The target is an L,D-TPase catalytic domain-containing protein from Alphaproteobacteria.

Target sequence: MGRRFPCSIGKDGVTDRKREGDGKTPLGTHRFVGMLYRPDRLSPRQLPDWALPFGPSDLWSDDPRDPDYNLMVRAPHGFGHERLTRPDPMYDLILLTDWNWPFSVPGRGSAIFVHTWRRPRHGTAGCVGFARADLLWIANRIRHESRLIIRP

Starting minibinder sequence: MSRDQALFLLQQARRILRDSRDPEAELARAARSFSKLPRRTRREIREAIREGDPARLYAVVEALL

The predicted pose of the binder on its target:
């Protein structure tokens, strides 16, 4: 590997038995399935062509009872969710992994995002965090054979 | 473009068709994101959204699988 970047993971570590809300990052080899960005904060010229813009009405369902669990949904939404548009820059750019996707088992955890960390090495709810410049570098080098590998 | 990335984009096309107040405008704003899909696939997505016809998107998903 030609480059190393500091990162953050779930504040409660890693697990081979991920559950919704457990504060842990799931062990294993994960594929990259999507890329989301805020066009009000990042130019599409900074990103690969396949990056998808999102707006203020876009949400991510994290409610195991939702028929659209672990999918992007539109506000207003009648199940639990998180907003993708945040006042902080953490979700300005999001890489999506294949955790519990495309056939989501209720309660096994919603998507594991790769995003900008709150601050260096700050633990997450289970997502993987990088500095903004590092995430941009990574995003522009992802290929179909690229993998995110979470080891003990 | 991987099969996973294509499937993700098709999920987004379905969401646009189902939930957007202005599906054609939303698709146009995202057109760059779909640019690596085959031309026929892109045409079928645009037509499904223009016509409000989810069966066309289902056929595209089946062809991918």
């Amino acid at each position: 590997m030609g480059r190393r970047f500091p990162c953050s993971i779930g504040k409660d570590g890693v697990t081979d038995r991920k559950r919704e809300g457990d504060g842990k990052t799931p062990l294993g080899t994960h594929r990259f399935v999507g890329m989301l960005y805020r066009p009000d904060r990042l130019s599409p010229r900074q990103l690969p062509d396949w990056a998808l813009p999102f707006g203020p009405s876009d949400l991510w369902s994290d409610d195991p009872r939702d028929p659209d669990y672990n999918l992007m949904v539109r506000a207003p939404h009648g199940f639990g969710h998180e907003r993708l548009t945040r006042p902080d820059p953490m979700y300005d750019l999001i890489l999506l992994t294949d955790w519990n996707w495309p056939f989501s088992v209720p309660g096994r955890g919603s998507a594991i995002f790769v995003h900008t960390w709150r601050r260096p090495r700050h633990g997450t709810a289970g997502c993987v965090g990088f500095a903004r410049a590092d995430l941009l570098w990574i995003a522009n080098r992802i290929r179909h054979e690229s993998r995110l590998i979470i080891r003990p | 473009m991987s099969r996973d990335q294509a499937l993700f984009l098709l999920q987004q096309a379905r969401r646009i068709l189902r939930d957007s107040r202005d599906p054609e405008a939303e698709l146009a704003r995202a057109a760059r994101s779909f640019s690596k899909l085959p031309r026929r696939t892109r045409r079928e997505i645009r037509e499904a959204i223009r016509e409000g016809d989810p069966a066309r998107l289902y056929a595209v998903v089946e062809a991918l699988l």

All structures and binding outcomes here are computed predictions, untested by experiment.

The M1W, Q5D, E26Y, R32E variant is predicted to bind far less avidly than the starting design, which remains the incumbent. Originally, binder Met1 grazes target Trp50, Gln5 rests against target Val33 and Trp50, and Glu26 pairs with target Arg74. Binder Arg32 forms a salt bridge with target Asp49 and hydrogen-bonds to the backbone of Pro44, Leu47 and Pro48. Glutamate cannot donate those bonds and may repel Asp49, but the variant has no reliable pose, and no single substitution can be blamed.

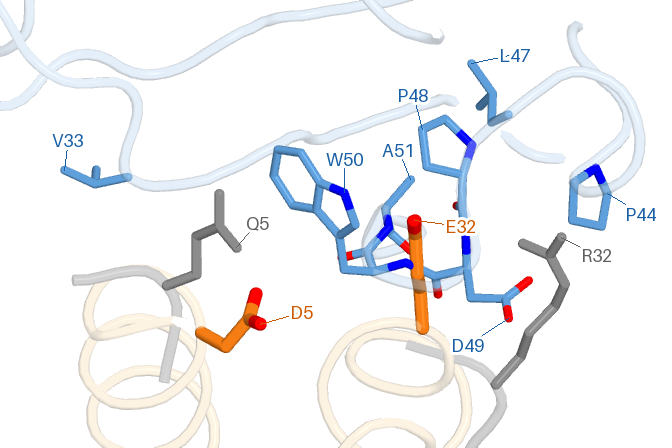
R32E and Q5D are overlaid on the earlier pose, with old side chains gray, new ones orange and target residues, including Val33, Asp49 and Trp50, blue. Here and below, any dashes link polar atoms that lie close in one sampled model; the text follows the consensus of the predictions, so the two can differ.

If M1Y, D4M, Q5V and R32Q were made, predicted binding would be severely compromised. Besides altering the residues next to target Trp50, the set removes the charges that link binder Asp4 to target Arg31 and binder Arg32 to target Asp49. This could loosen both the first and second helices, although the variant cannot be placed confidently enough to tell. The incumbent stands.

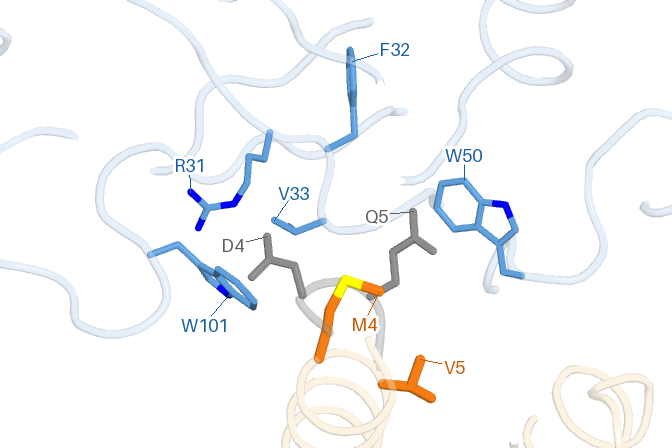
D4M and Q5V are overlaid on the earlier pose beside target Arg31, Val33, Trp50 and Trp101.

As modelled, R29G renders the binder stickier toward the target, and the variant becomes the incumbent. Arg29, in the binder's second helix, only brushes target Pro53, and glycine makes no lasting contact. Binder Glu26 also ceases to lie near the like-charged target Asp58. Relief of that repulsion may contribute, since position 29 itself gains nothing at the interface.

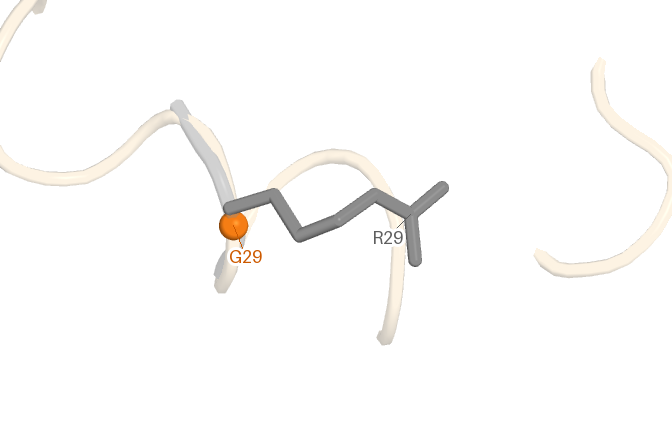
R29G is shown with no target residue close enough to be drawn.

For Q5M, F8Y, R32K and K36V together, the prediction is greatly reduced binding, so none is kept. In the incumbent, Gln5 meets target Val33 and Trp50, Phe8 sits among target Val33, Gly34, Leu36 and Leu96, and Arg32 and Lys36 both pair with target Asp49. No dependable pose emerges for the variant. A tyrosine hydroxyl may suit the nonpolar patch poorly, and lysine may not reproduce arginine's hydrogen bonds to the target backbone, but these effects cannot be separated.

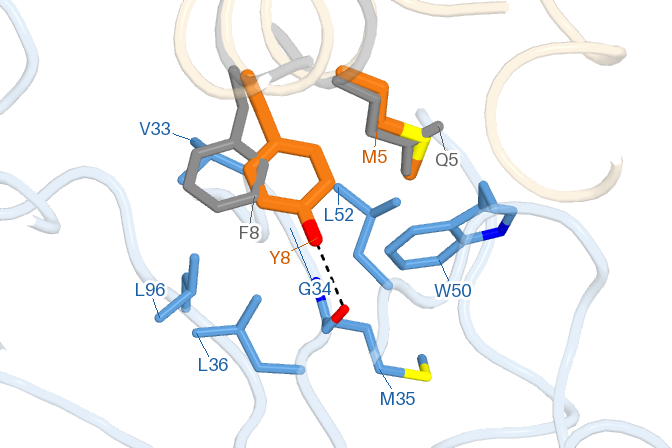
F8Y and Q5M are shown with target Val33, Gly34, Leu36, Trp50 and Leu96.

Carrying R32E and F34W, the binder is expected to be much weaker than the incumbent, which is retained. The charge at binder position 32 is again reversed beside target Asp49, while binder Phe34, in only marginal contact with target Leu52, grows bulkier. The resulting placement is uncertain. Loss of the arginine's salt bridge and backbone bonds is a plausible cause, though tryptophan could also disturb the second helix.

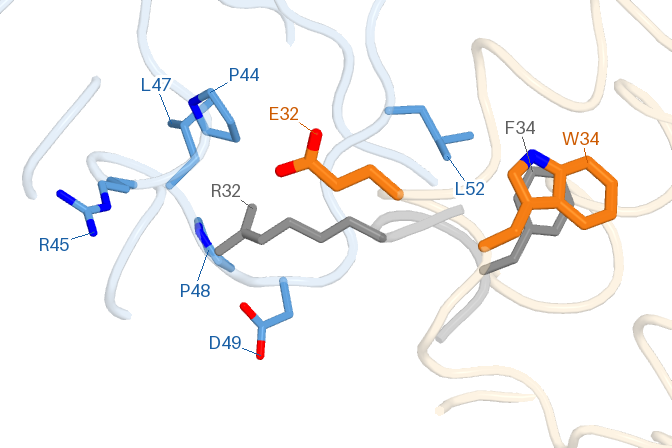
R32E and F34W are shown with target Pro44, Leu47, Asp49 and Leu52.

The R14Y variant is predicted to bind more avidly than the incumbent and replaces it, keeping R29G. Arg14, on the binder's first helix, scarcely reaches target Leu71, and tyrosine has no persistent partner on the target. The substitution removes a positive charge from an arginine-rich helix, but the contacts do not explain the gain.

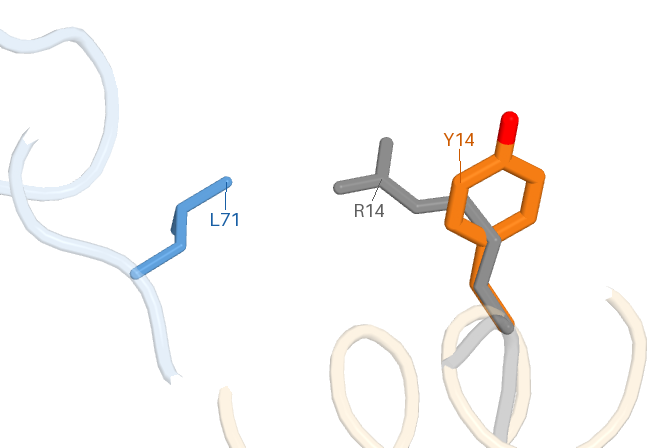
R14Y is shown with target Leu71.

With Q5R, Q12N, Y14K and E51D, binding is expected to be badly impaired, and the incumbent is unchanged. Binder Gln5 and Gln12 lie against target Trp50 and Leu52, respectively, whereas Tyr14 and the third-helix Glu51 have no stable contact with the target. The variant yields no trustworthy pose. A charge beside Trp50 or a shorter side chain beside Leu52 could be responsible, as could indirect effects of the other substitutions.

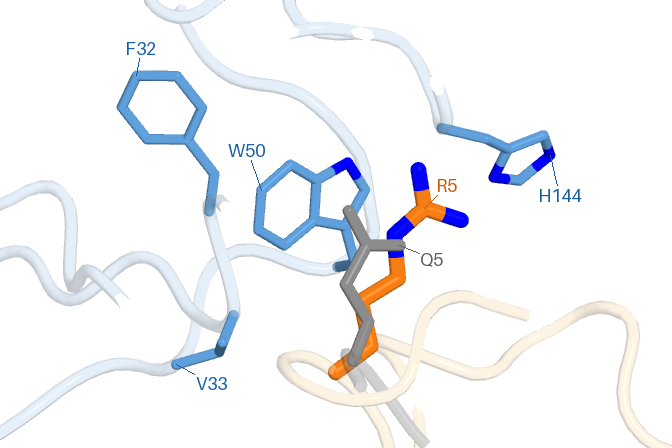
Q5R is overlaid on the earlier pose beside target Phe32, Val33, Trp50 and His144.

S2Q is computed to make the binder less sticky and is not adopted. Ser2, in the binder's N-terminal loop, rests against target His144 and makes a backbone hydrogen bond to it. Glutamine keeps the packing but loses the bond, which suggests that the larger side chain shifts the loop out of register.

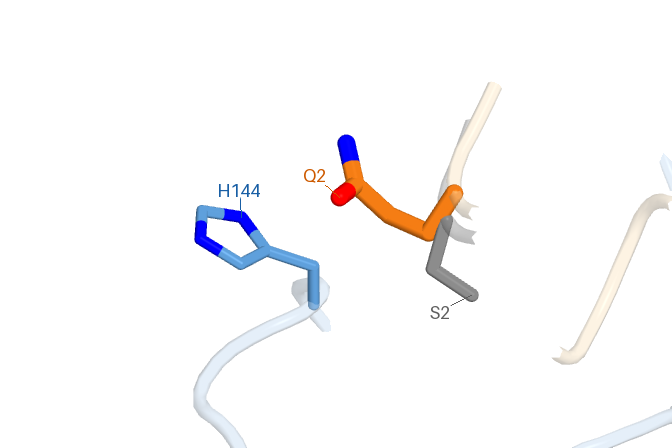
S2Q is shown with target His144.

For M1L, the prediction is reduced binding, so methionine stays. Binder Met1 lightly touches target Trp50 and His144. Leucine settles more firmly against Trp50 and no longer reaches His144, while binder Gln5 gains contact with target Val33. These changes do not readily explain the result, and they show that added nonpolar contact need not improve a design.

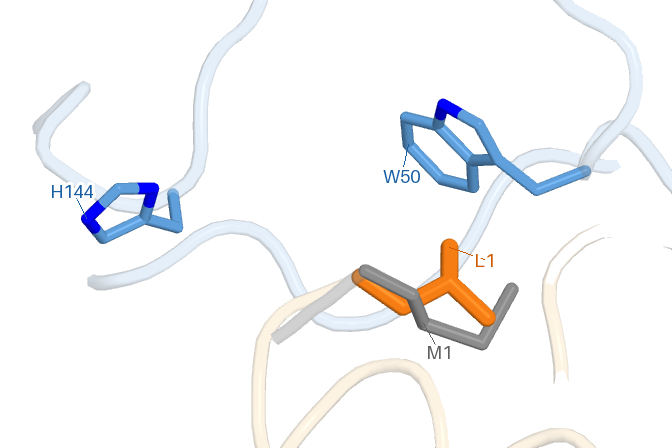
M1L is shown with target Trp50 and His144.

Carrying D19N, the binder is predicted to be far weaker than the incumbent, and aspartate is retained. Asp19, in the binder's first helix, lies against target Arg74, which asparagine hardly touches. The neighbouring salt bridge between binder Arg18 and target Asp68 also disappears. Because aspartate and asparagine are similar in size, the negative charge may be what holds this end of the helix near Arg74.

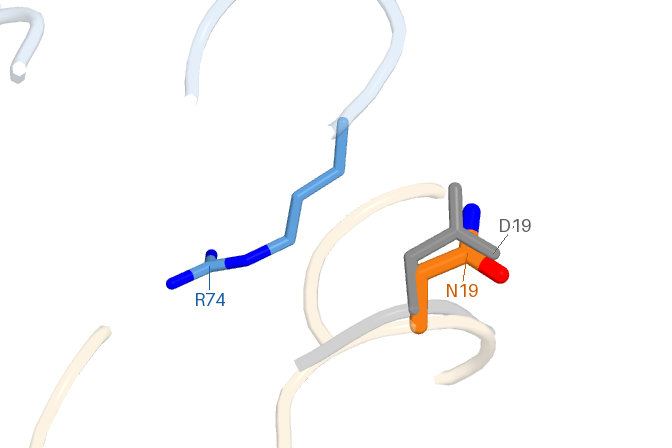
D19N is shown with target Arg74.

The R15L variant is expected to bind less avidly than the incumbent and is dropped. Binder Arg15 contacts target Met72, and leucine extends that contact to Val73 and Arg74. Elsewhere, binder Gln5 gains target Val33, but Ala30 loses target Pro53 and Asp4 approaches the like-charged target Asp98. These shifts may outweigh the local packing. Arginine may also better suit the nearby target Asp58, its salt-bridge partner in the starting design.

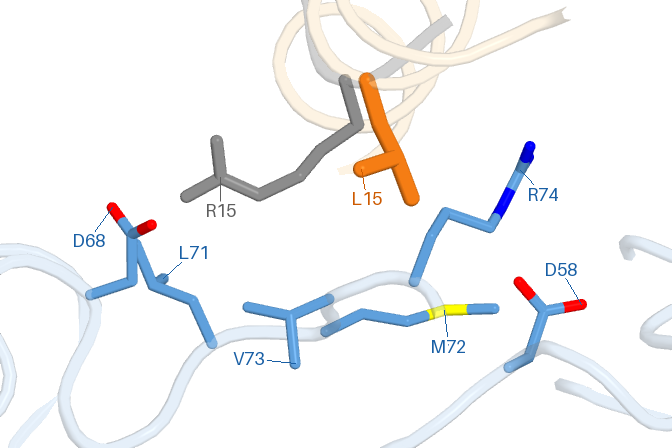
R15L is shown with target Asp58, Met72, Val73 and Arg74.

If Q5L and A30L are made, predicted binding improves, and this variant becomes the incumbent. Binder Leu5 keeps glutamine's contact with target Trp50, while Leu30 reaches target Leu52 as well as the Pro53 that alanine touches. Binder Phe8 also gains Leu52, and Lys36 draws back from target Asp49. Better coverage of a hydrophobic surface is a reasonable explanation, though neither substitution is tested alone.

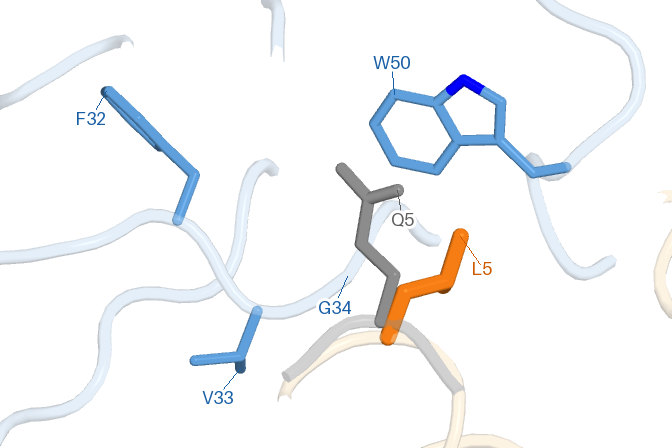
Q5L is shown with target Phe32, Val33, Gly34 and Trp50.

As modelled, Q12N renders the binder much less sticky, leaving the incumbent in place. Both glutamine and asparagine at this first-helix position contact target Leu52, and the variant even gains a salt bridge between binder Lys36 and target Asp49. The contacts therefore do not account for the loss. Asparagine's shorter reach and lower helix propensity are possible causes.

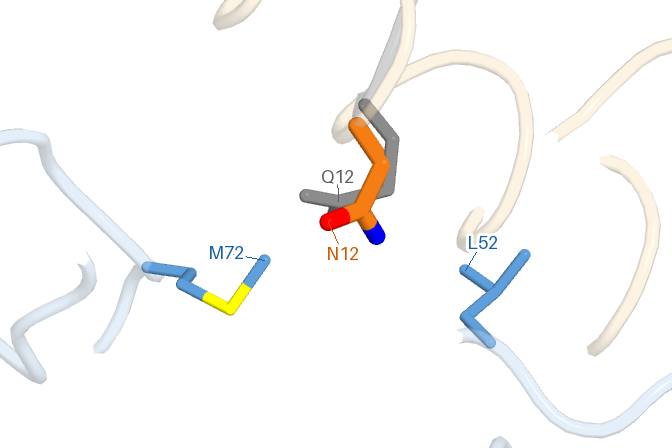
Q12N is shown with target Leu52 and Met72.

L5R with Q12N is predicted to reduce binding sharply, and neither is carried forward. Binder Arg5 still meets target Trp50, but position 12 moves from target Leu52 to Met72. Binder Phe8, Leu9 and Asp19 gain target Trp60, Leu52 and Arg74, respectively, while Leu30 loses target Leu52 and Arg32 loses its hold on target Pro44. The binder appears to shift. Since Q12N alone is already very unfavorable, the effect of L5R remains unresolved.

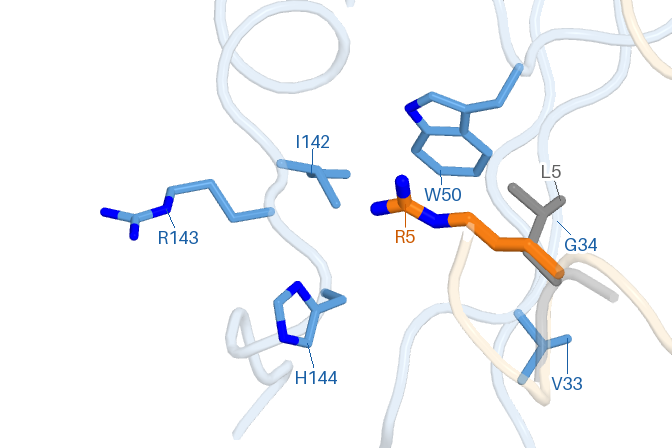
L5R is shown with target Val33, Trp50, Arg143 and His144.

Carrying S20T, R32K, S33G and K36R, the binder is expected to be much weaker than the incumbent, which stands. Binder Lys32 touches target Asp49 and bonds to its backbone, but lacks arginine's salt bridge and its bonds to Pro44 and Leu47. Binder Gly33 loses serine's hydrogen bond to the backbone of target Ala51 and most of its contact with Leu52. Binder Arg36 settles against Asp49, and Thr20 gives up a faint contact with target Arg74. First-helix contacts also rearrange, with binder Gln12 leaving Leu52. Disruption of the polar network at positions 32 and 33 is a plausible cause, although neither substitution is isolated.

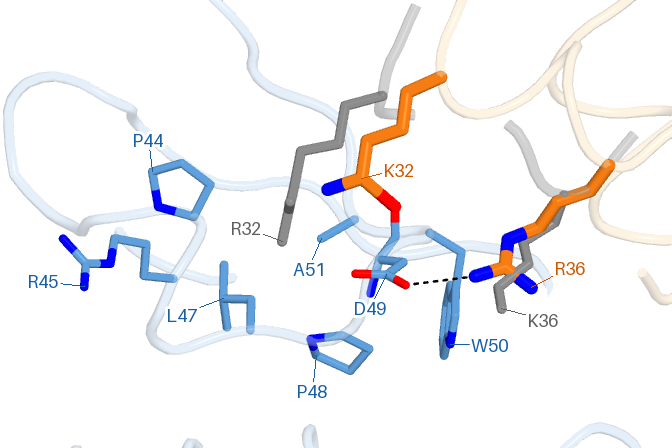
R32K and K36R are shown with target Pro44, Leu47, Asp49 and Ala51.

The L5I, L10V, L30Q, K36G variant is predicted to bind more avidly than the incumbent and succeeds it. Binder Ile5 adds target Val33 to the Trp50 contact, while Gln30 keeps target Pro53 but loses Leu52. Binder position 10 has no steady contact before or after, and Gly36 sheds lysine's slight contact with target Asp49 and Trp50. Binder Phe8 gains target Trp101 and Asp19 regains target Arg74. Binder Arg15 leaves target Asp58 and Val73, but also the like-charged Arg74. A better-seated first helix may underlie the gain, which belongs to the set as a whole.

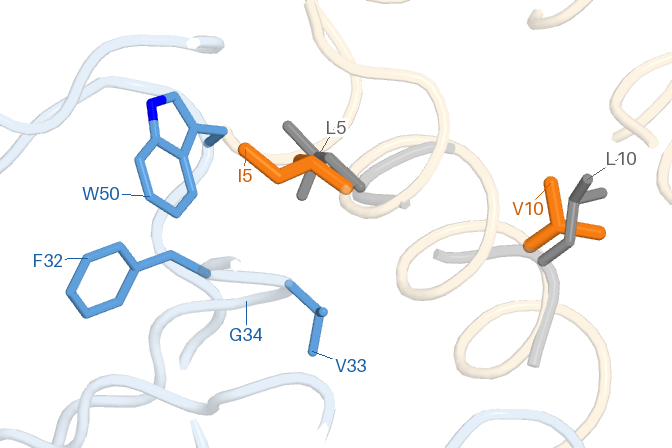
L5I and L10V are shown with target Phe32, Val33, Gly34 and Trp50.

This variant is the best design overall and is predicted to bind far better than the start, from which it differs by Q5I, L10V, R14Y, R29G, A30Q and K36G. Its interface is modelled with confidence.

Final sequence: MSRDIALFLVQQAYRILRDSRDPEAELAGQARSFSGLPRRTRREIREAIREGDPARLYAVVEALL

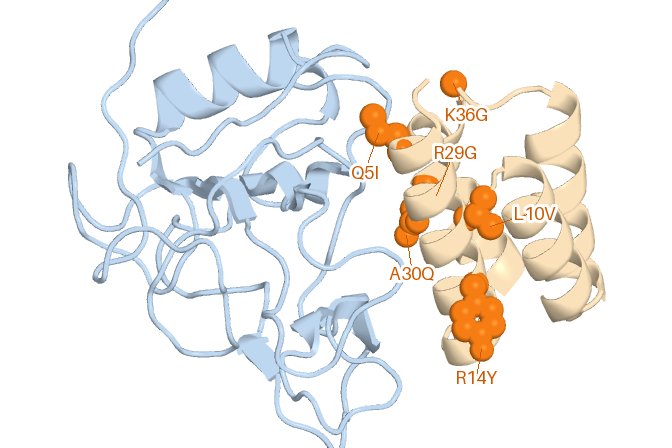
The whole final complex is shown with the target pale blue, the binder pale orange and side chains that differ from the start as orange spheres.

The predictions favor a binder whose first helix lays nonpolar side chains on the target: Ile5 against Val33 and Trp50, Leu7 against Trp101 and Pro102, Phe8 among Gly34, Leu36, Leu52, Leu96 and Trp101, and Leu9 against Leu52. Around this core, binder Asp4, Arg18 and Glu26 pair with target Arg31, Asp68 and Arg74, respectively, and binder Gln11 hydrogen-bonds to Trp101. On the second helix, the favored designs all keep Arg32, which engages target Asp49 and the backbone of Pro44 and Leu47, and Ser33, which bonds to the backbone of target Ala51.

Single substitutions most strongly support keeping the binder's Gln12 and its acidic Asp19, where even asparagine is costly, and they also favor Met1 and Arg15 over leucine and Ser2 over glutamine. Replacing Arg32 or placing a charge at position 5 is best avoided, though that evidence comes only from combined substitutions. The basic side chains at binder positions 14, 29 and 36 appear dispensable, and extra packing alone does not guarantee better predicted binding.